Swapping side chains on a nanobody against ribonuclease P protein

The target is the ribonuclease P protein component from Synechococcales.

Target sequence: MVLPASMRLRGHRCFDHLHRRGKRYYGTWMVLRKAPSNAKLLRRDIHGLLTQTQPHSCRIAVVISGKVHKRAVVRNRLRRLLHDHLRLRFEARSTHSDVWLLISLRPGADADEANLLEECDRLLEEAGLQP

Starting nanobody, numbered sequentially rather than by an antibody scheme: EVQLVESGGGLVQPGRSLTLSCAASGFTFPPLRMGWYRQAPGKQRELVAAIVEEYINEADSVKGRFTISRDNAKNSIYLQMNSLRPEDTALYYCAINVRLPGSGYSGSDYRYWGQGTQVTVSS

Modelled complex:
């Protein structure tokens, strides 16, 4: 499963914003960064109009470096796992459309997928993003 | 069995300080996380501060005023609350997350909550 376009955080300016200004919530296997949305950082067409659909929920990116696992097939499996989990959590019921999330996995995150998802839910709760 | 004993709540005037304590027992390994959460009437429970390994997660509303600390030998955490405000009025809960040895449920850690200690900040 992939994250719908309306829920995707895209673009290096958005990622840089979360890295520099996002409030961090630490877990054993991931770090959650949260920031208010900033429309100035979103991609626009030649007429100055936004090229992204209006979100009905928060925008999310999941970042998995080679330090987490050297094999791309493993990293892609973890990304799909988290995307599917987050889609199911937020797609139908969330009103957090003013929030951007960046989730960075830490080494060891591939050891237990259920623990990874439980930690994701706890960090979301700590960030005030309960469904 | 896991037990959490909170203490230190009370009624105080704005600007004063309180220290909350939470002693945890009934598990054989350090918890994955220990922390304080609070719930005001009519609101959802929210994070105040939590210790995760060497890191601290904390709410913006308490940054600079509250300090979480841990005594690993006693499996205890403390919340020093300075410059208390009326909006800090809430039931404060200690919570821990543990992975219990021998559990058949390997897919998640367990979270345990205390019964809470009331903090009321009022003139």
């Amino acid at each position: 499963m992939v994250l719908p376009a309306s829920m995707r955080l895209r673009g290096h300016r958005c990622f840089d914003h979360l890295h520099r200004r996002g409030k961090r919530y630490y877990g054993t296997w991931m770090v959650l960064r949260k920031a208010p949305s900033n429309a100035k950082l979103l991609r626009r067409d030649i007429h100055g109009l936004l090229t992204q659909t209006q979100p009905h929920s928060c925008r999310i990116a999941v970042v998995i470096s080679g330090k987490v696992h050297k094999r791309a097939v493993v990293r892609n499996r973890l990304r799909r796992l988290l995307h599917d989990h987050l889609r199911l959590r937020f797609e139908a019921r969330s009103t957090h459309s003013d929030v951007w999330l960046l989730i960075s996995l830490r080494p060891g995150a591939d050891a237990d997928e259920a623990n990874l998802l439980e930690e994701c839910d706890r960090l979301l709760e700590e960030a005030g993003l309960q469904p | 069995e896991v037990q959490l004993v909170e203490s230190g709540g009370g009624l105080v005037q704005p600007g004063r300080s309180l220290t909350l304590s939470c002693a945890a027992s009934g598990f054989t390994f350090p918890p994955l996380r220990m922390g304080w959460y609070r719930q005001a009437p009519g609101k959802q429970r929210e994070l105040v501060a939590a210790i995760v390994e060497e890191y601290i997660n904390e709410a913006d509303s308490v940054k600079g005023r509250f300090t979480i600390s841990r005594d690993n030998a006693k499996n205890s955490i403390y919340l020093q609350m300075n410059s208390l405000r009326p909006e800090d009025t809430a039931l404060y809960y200690c919570a821990i997350n543990v992975r219990l040895p021998g559990s058949g449920y390997s897919g998640s850690d367990y979270r345990y909550w205390g019964q809470g200690t009331q903090v009321t900040v009022s003139s």

All structures and binding outcomes here are computed, not measured.

What does S108R in the binder's CDR3 loop do for binding? Prediction: improvement. Serine makes a backbone hydrogen bond to the target's N115. Arginine also bonds to N115, and reaches further along that helix to lie against E118 and form a salt bridge. Pairing a long, positive side chain with this acid probably explains the gain. S108R joins the running best.

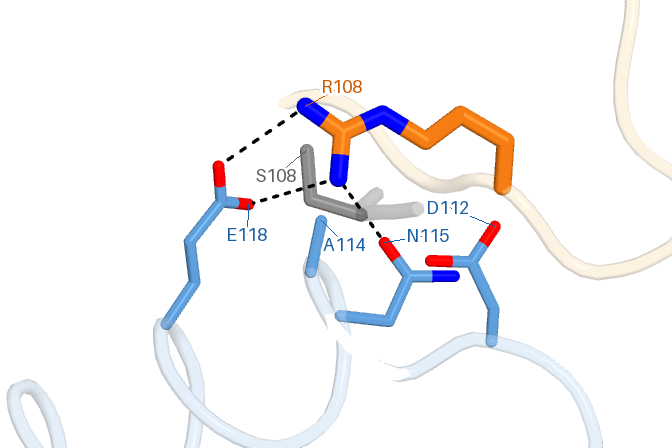
S108R beside target N115 and E118, with the old side chain overlaid in gray, the new one in orange and target residues in blue. Only one of the repeated predictions is pictured each time, with dashes for its possible hydrogen bonds; a bond that most other predictions lack is treated as absent in the text.

How does Y55I in CDR2 affect binding strength? Prediction: it falls sharply. The binder's tyrosine rests against Y26 on a target strand, and with isoleucine the nanobody has no reliable modelled placement. A short, branched side chain may be a poor substitute for the broad aromatic ring.

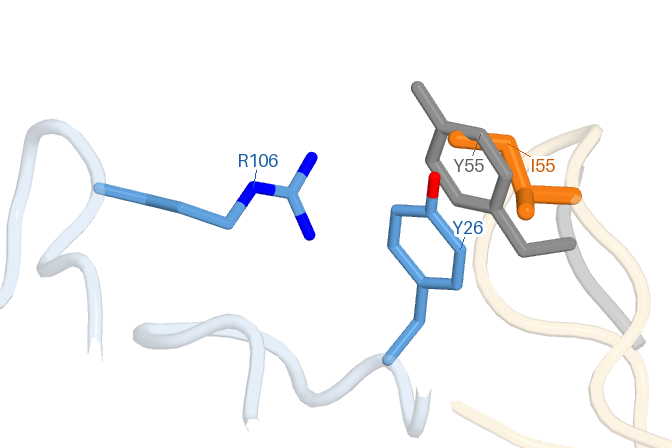
Y55I with target Y26 and R106.

Is binding lost with S106N in CDR3? Prediction: no, it is preserved. Serine only grazes the target's D112, while asparagine settles against neighbouring A111. The new contact brings no clear benefit, so serine stays.

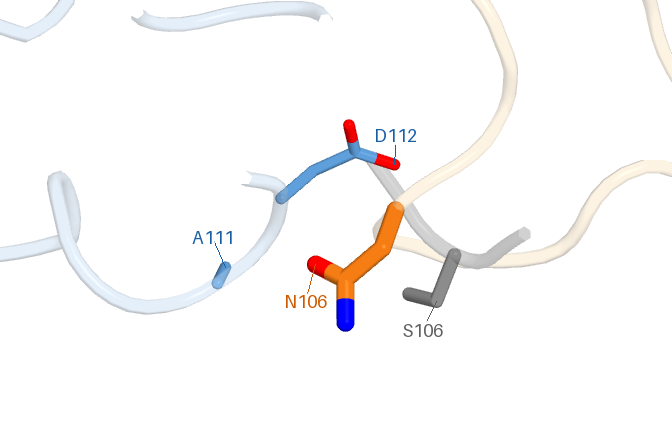
S106N next to target A111 and D112.

Does R108V give better affinity than the running best has? Prediction: no, poorer affinity. Valine only brushes the target's N115 and E118, giving up arginine's hydrogen bond, packing and salt bridge. The binder's D109 no longer sits near the like charge of E118, but that relief apparently cannot make up for the lost reach and positive charge.

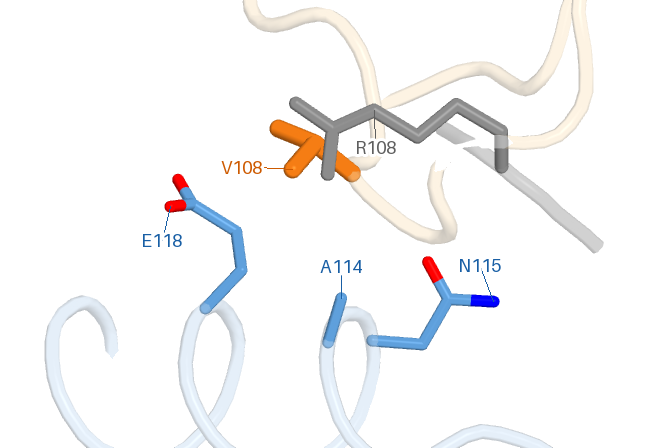
R108V overlaid near target A114, N115 and E118.

Is it true that N57W in CDR2 outperforms the running best? Prediction: no, it underperforms badly. Asparagine nestles against the target's Y25 and Y26, and hydrogen bonds to both the Y26 backbone and E126, linking a strand to a helix. Tryptophan leaves the complex without a dependable arrangement, plausibly because it cannot reproduce those polar links.

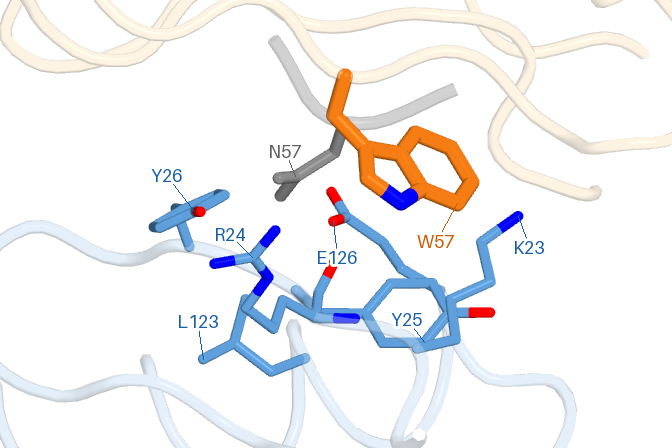
N57W laid onto the earlier pose, among target Y25, Y26 and E126.

What word sums up the binding effect of E53Y in CDR2? Prediction: decline, and a large one. Glutamate forms a salt bridge with the target's R106, whereas tyrosine leans on T28 in a target loop. The bulky ring may be hard to accommodate there, though the contacts alone do not explain so large a drop.

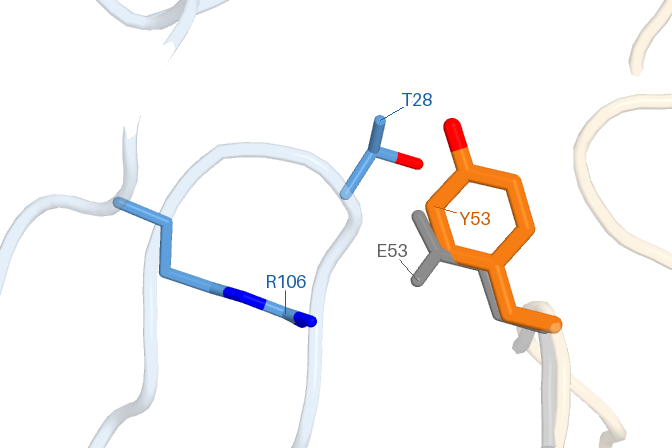
E53Y with target T28 and R106.

What impact does R33Q in CDR1 have on binding strength? Prediction: it increases greatly. Arginine makes a salt bridge with the target's E126, but in the starting design it also lies near the target's positive R122. Neutral glutamine instead hydrogen bonds to target T28, E119 and R122.

The binder's framework gains contacts too: Y37 presses against target E126, L47 against target Y25, and R45 pairs with target E125. A smaller, uncharged residue seems to let this whole face sit more comfortably. R33Q is carried forward with S108R.

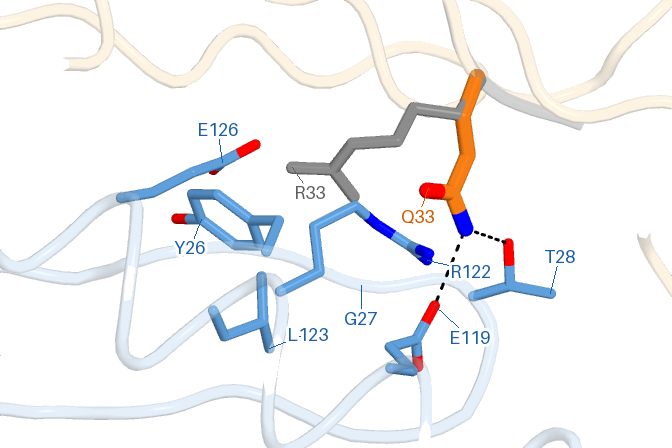
R33Q among target T28, E119, R122 and E126.

Does D109A in CDR3 cost any binding? Prediction: no, binding is gained. Alanine gives up aspartate's contact with the target's W29 but keeps the backbone hydrogen bond to N115. The binder's L32 now meets W29, and its Q33 trades three hydrogen bonds for packing against target R122 and a bond to E126. Removing a negative charge near an acid-rich stretch of helix may help, as may the rearrangement. D109A enters the running best.

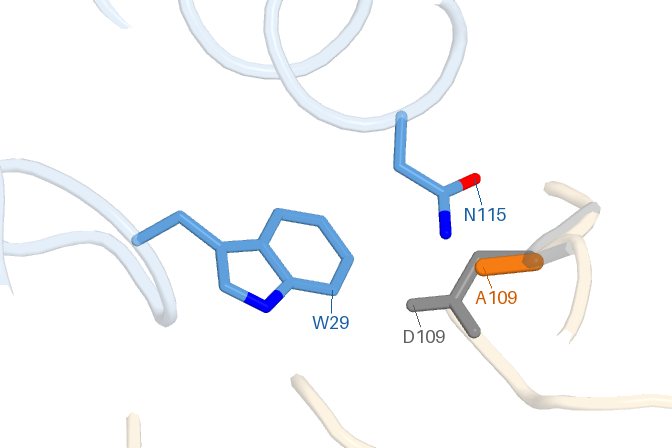
D109A beside target W29 and N115.

Does A59L in CDR2 raise affinity above that of the running best? Prediction: no, affinity is about equal. Both side chains only skim the target's K23, so leucine's extra bulk finds little use. A hydrogen bond appears between binder Q44 and target Q130 without a clear payoff, and alanine stays.

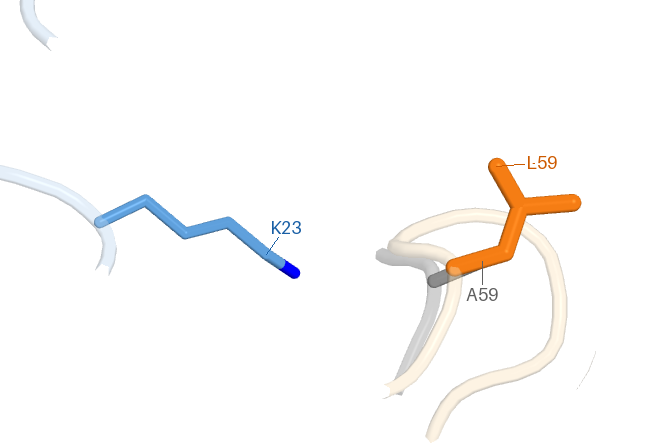
A59L near target K23.

Is it fair to say that E53Q binds better than the running best? Prediction: no, it is on par. The salt bridge to the target's R106 becomes a hydrogen bond. The charge therefore looks dispensable, which suggests that tyrosine's problem is size or shape. The running best keeps glutamate.

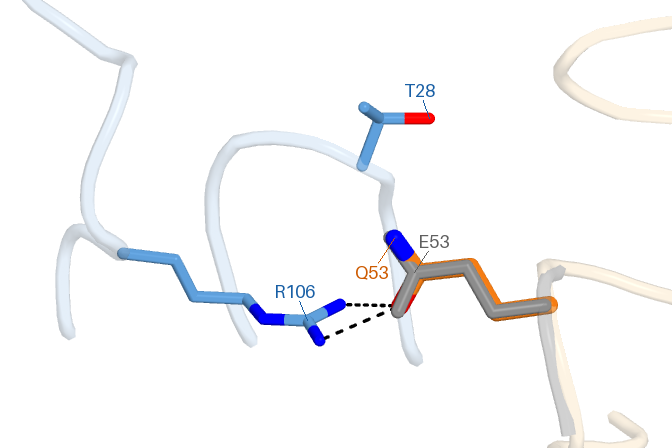
E53Q alongside target T28 and R106.

What change in binding comes with S106T? Prediction: none. Serine lightly touches the target's A111 and D112, and threonine sits more firmly against A111, while binder R108 loses its hydrogen bond to target N115. These shifts may cancel or simply matter little, and the swap is not kept.

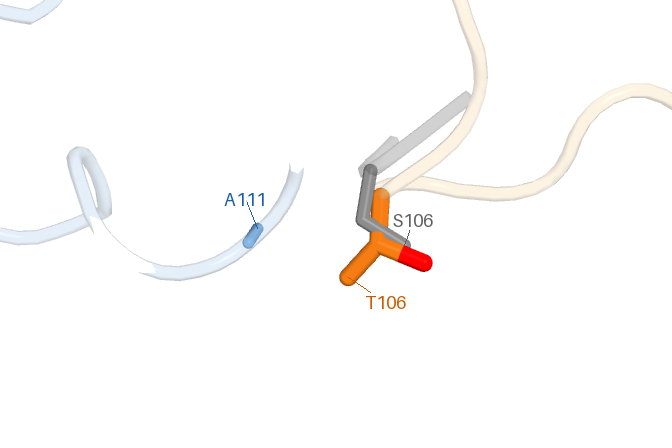
S106T next to target A111.

What happens to binding strength with A50N in CDR2? Prediction: it decreases. Alanine scarcely reaches the target's E126, and asparagine hydrogen bonds to it. However, binder Q33 loses its own bond to E126 and its packing against target R122, and binder R45 loses its salt bridge to target E125. The new bond appears to displace a more useful network.

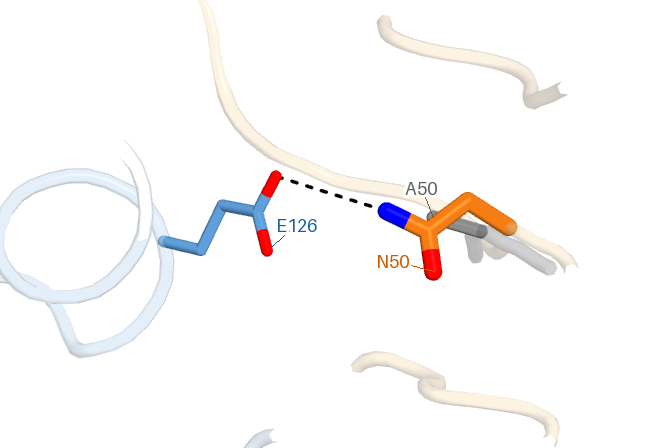
A50N beside target E126.

Is binding lost with E53N? Prediction: no, it holds steady. The shorter asparagine drops the salt bridge to the target's R106 and finds no lasting partner, and binder R108 again loses its bond to target N115. This step strengthens the case that binder position 53 needs no target contact. The running best is unchanged.

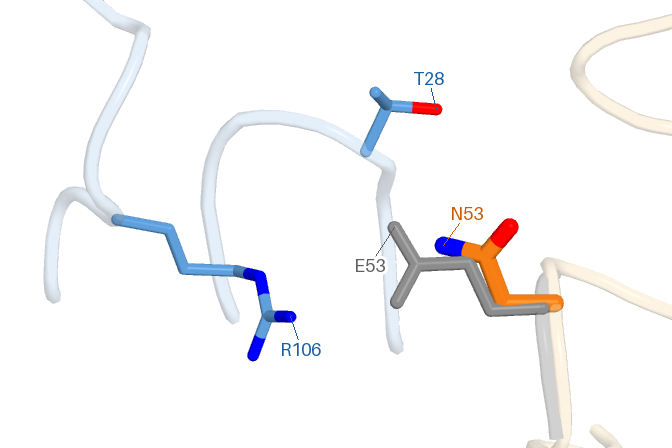
E53N with target T28 and R106.

Does N57L offer better affinity than the running best? Prediction: no, far poorer affinity. Leucine is close to asparagine in size, but its side chain cannot hydrogen bond to the target's Y26 backbone or E126, and no trustworthy pose emerges. Taken with the tryptophan swap, this points to a need for polar groups, beyond simply fitting the space.

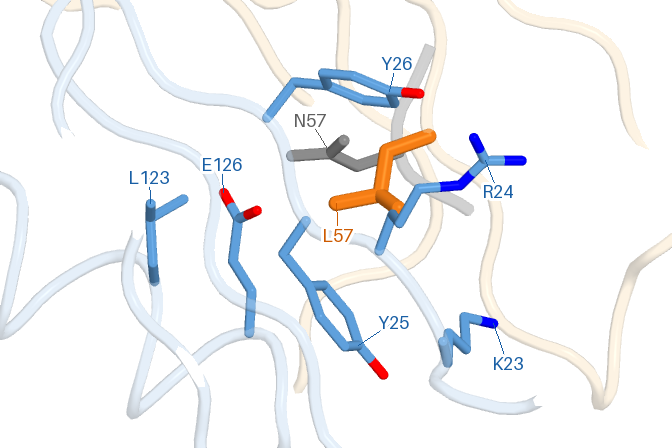
N57L laid onto the earlier pose, near target Y25, Y26 and E126.

Is it accurate to say that Y55E outperforms the running best? Prediction: no, it falls far short. Glutamate replaces the ring that lies against the target's Y26, and the binder's placement becomes uncertain. Since a greasy and a charged replacement both fare badly, the aromatic surface is probably what counts.

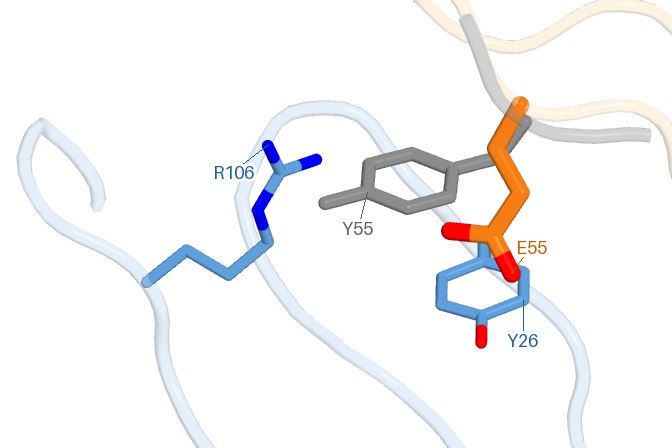
Y55E laid onto the earlier pose, with target Y26 and R106.

What effect does G107E in CDR3 have on binding? Prediction: none. Glycine and glutamate both make a backbone hydrogen bond to the target's N115, and the added side chain picks up no new contact. Glycine stays.

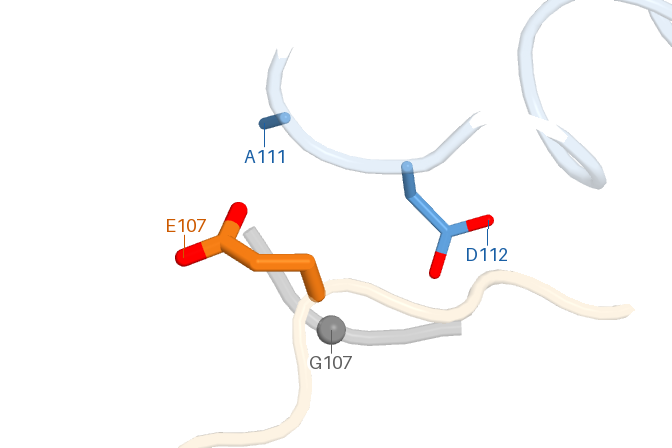
G107E near target A111 and D112.

The best design overall carries R33Q, S108R and D109A, and is predicted to bind far better than the start.

Final sequence: EVQLVESGGGLVQPGRSLTLSCAASGFTFPPLQMGWYRQAPGKQRELVAAIVEEYINEADSVKGRFTISRDNAKNSIYLQMNSLRPEDTALYYCAINVRLPGSGYSGRAYRYWGQGTQVTVSS

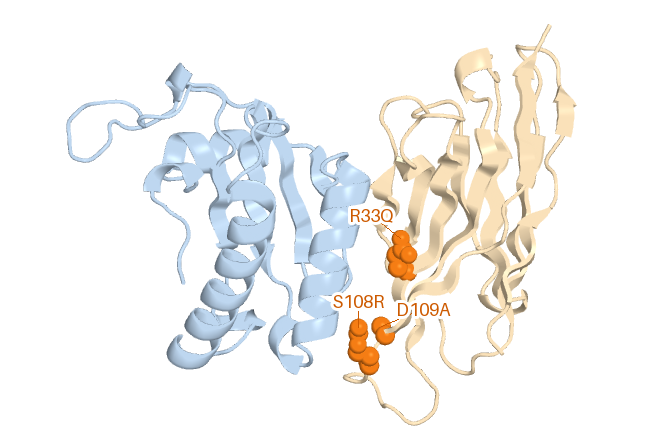
The final complex, with the target in pale blue, the binder in pale orange and the side chains changed by R33Q, S108R and D109A as orange spheres.

So what does this target want from a binder? The predictions favor two CDR2 anchors: an aromatic Y55 against target Y26, and a compact, polar N57 bridging the target's Y26 backbone and E126. Along the target's helix, they favor neutral glutamine at binder position 33 near R122 and E126, a long positive side chain at binder 108 to reach E118, and small, uncharged alanine at binder 109, where the backbone bond to N115 seems enough. The framework's Y37, R45, L47 and D60 add modelled contacts, though no swap tests them.

The predictions argue against replacing either anchor, putting a bulky ring at binder position 53, or enlarging binder A50 into a rival for target E126. Binder positions 59, 106 and 107 accept the swaps tried without gaining from them, and position 53 does about as well with an amide as with its acid.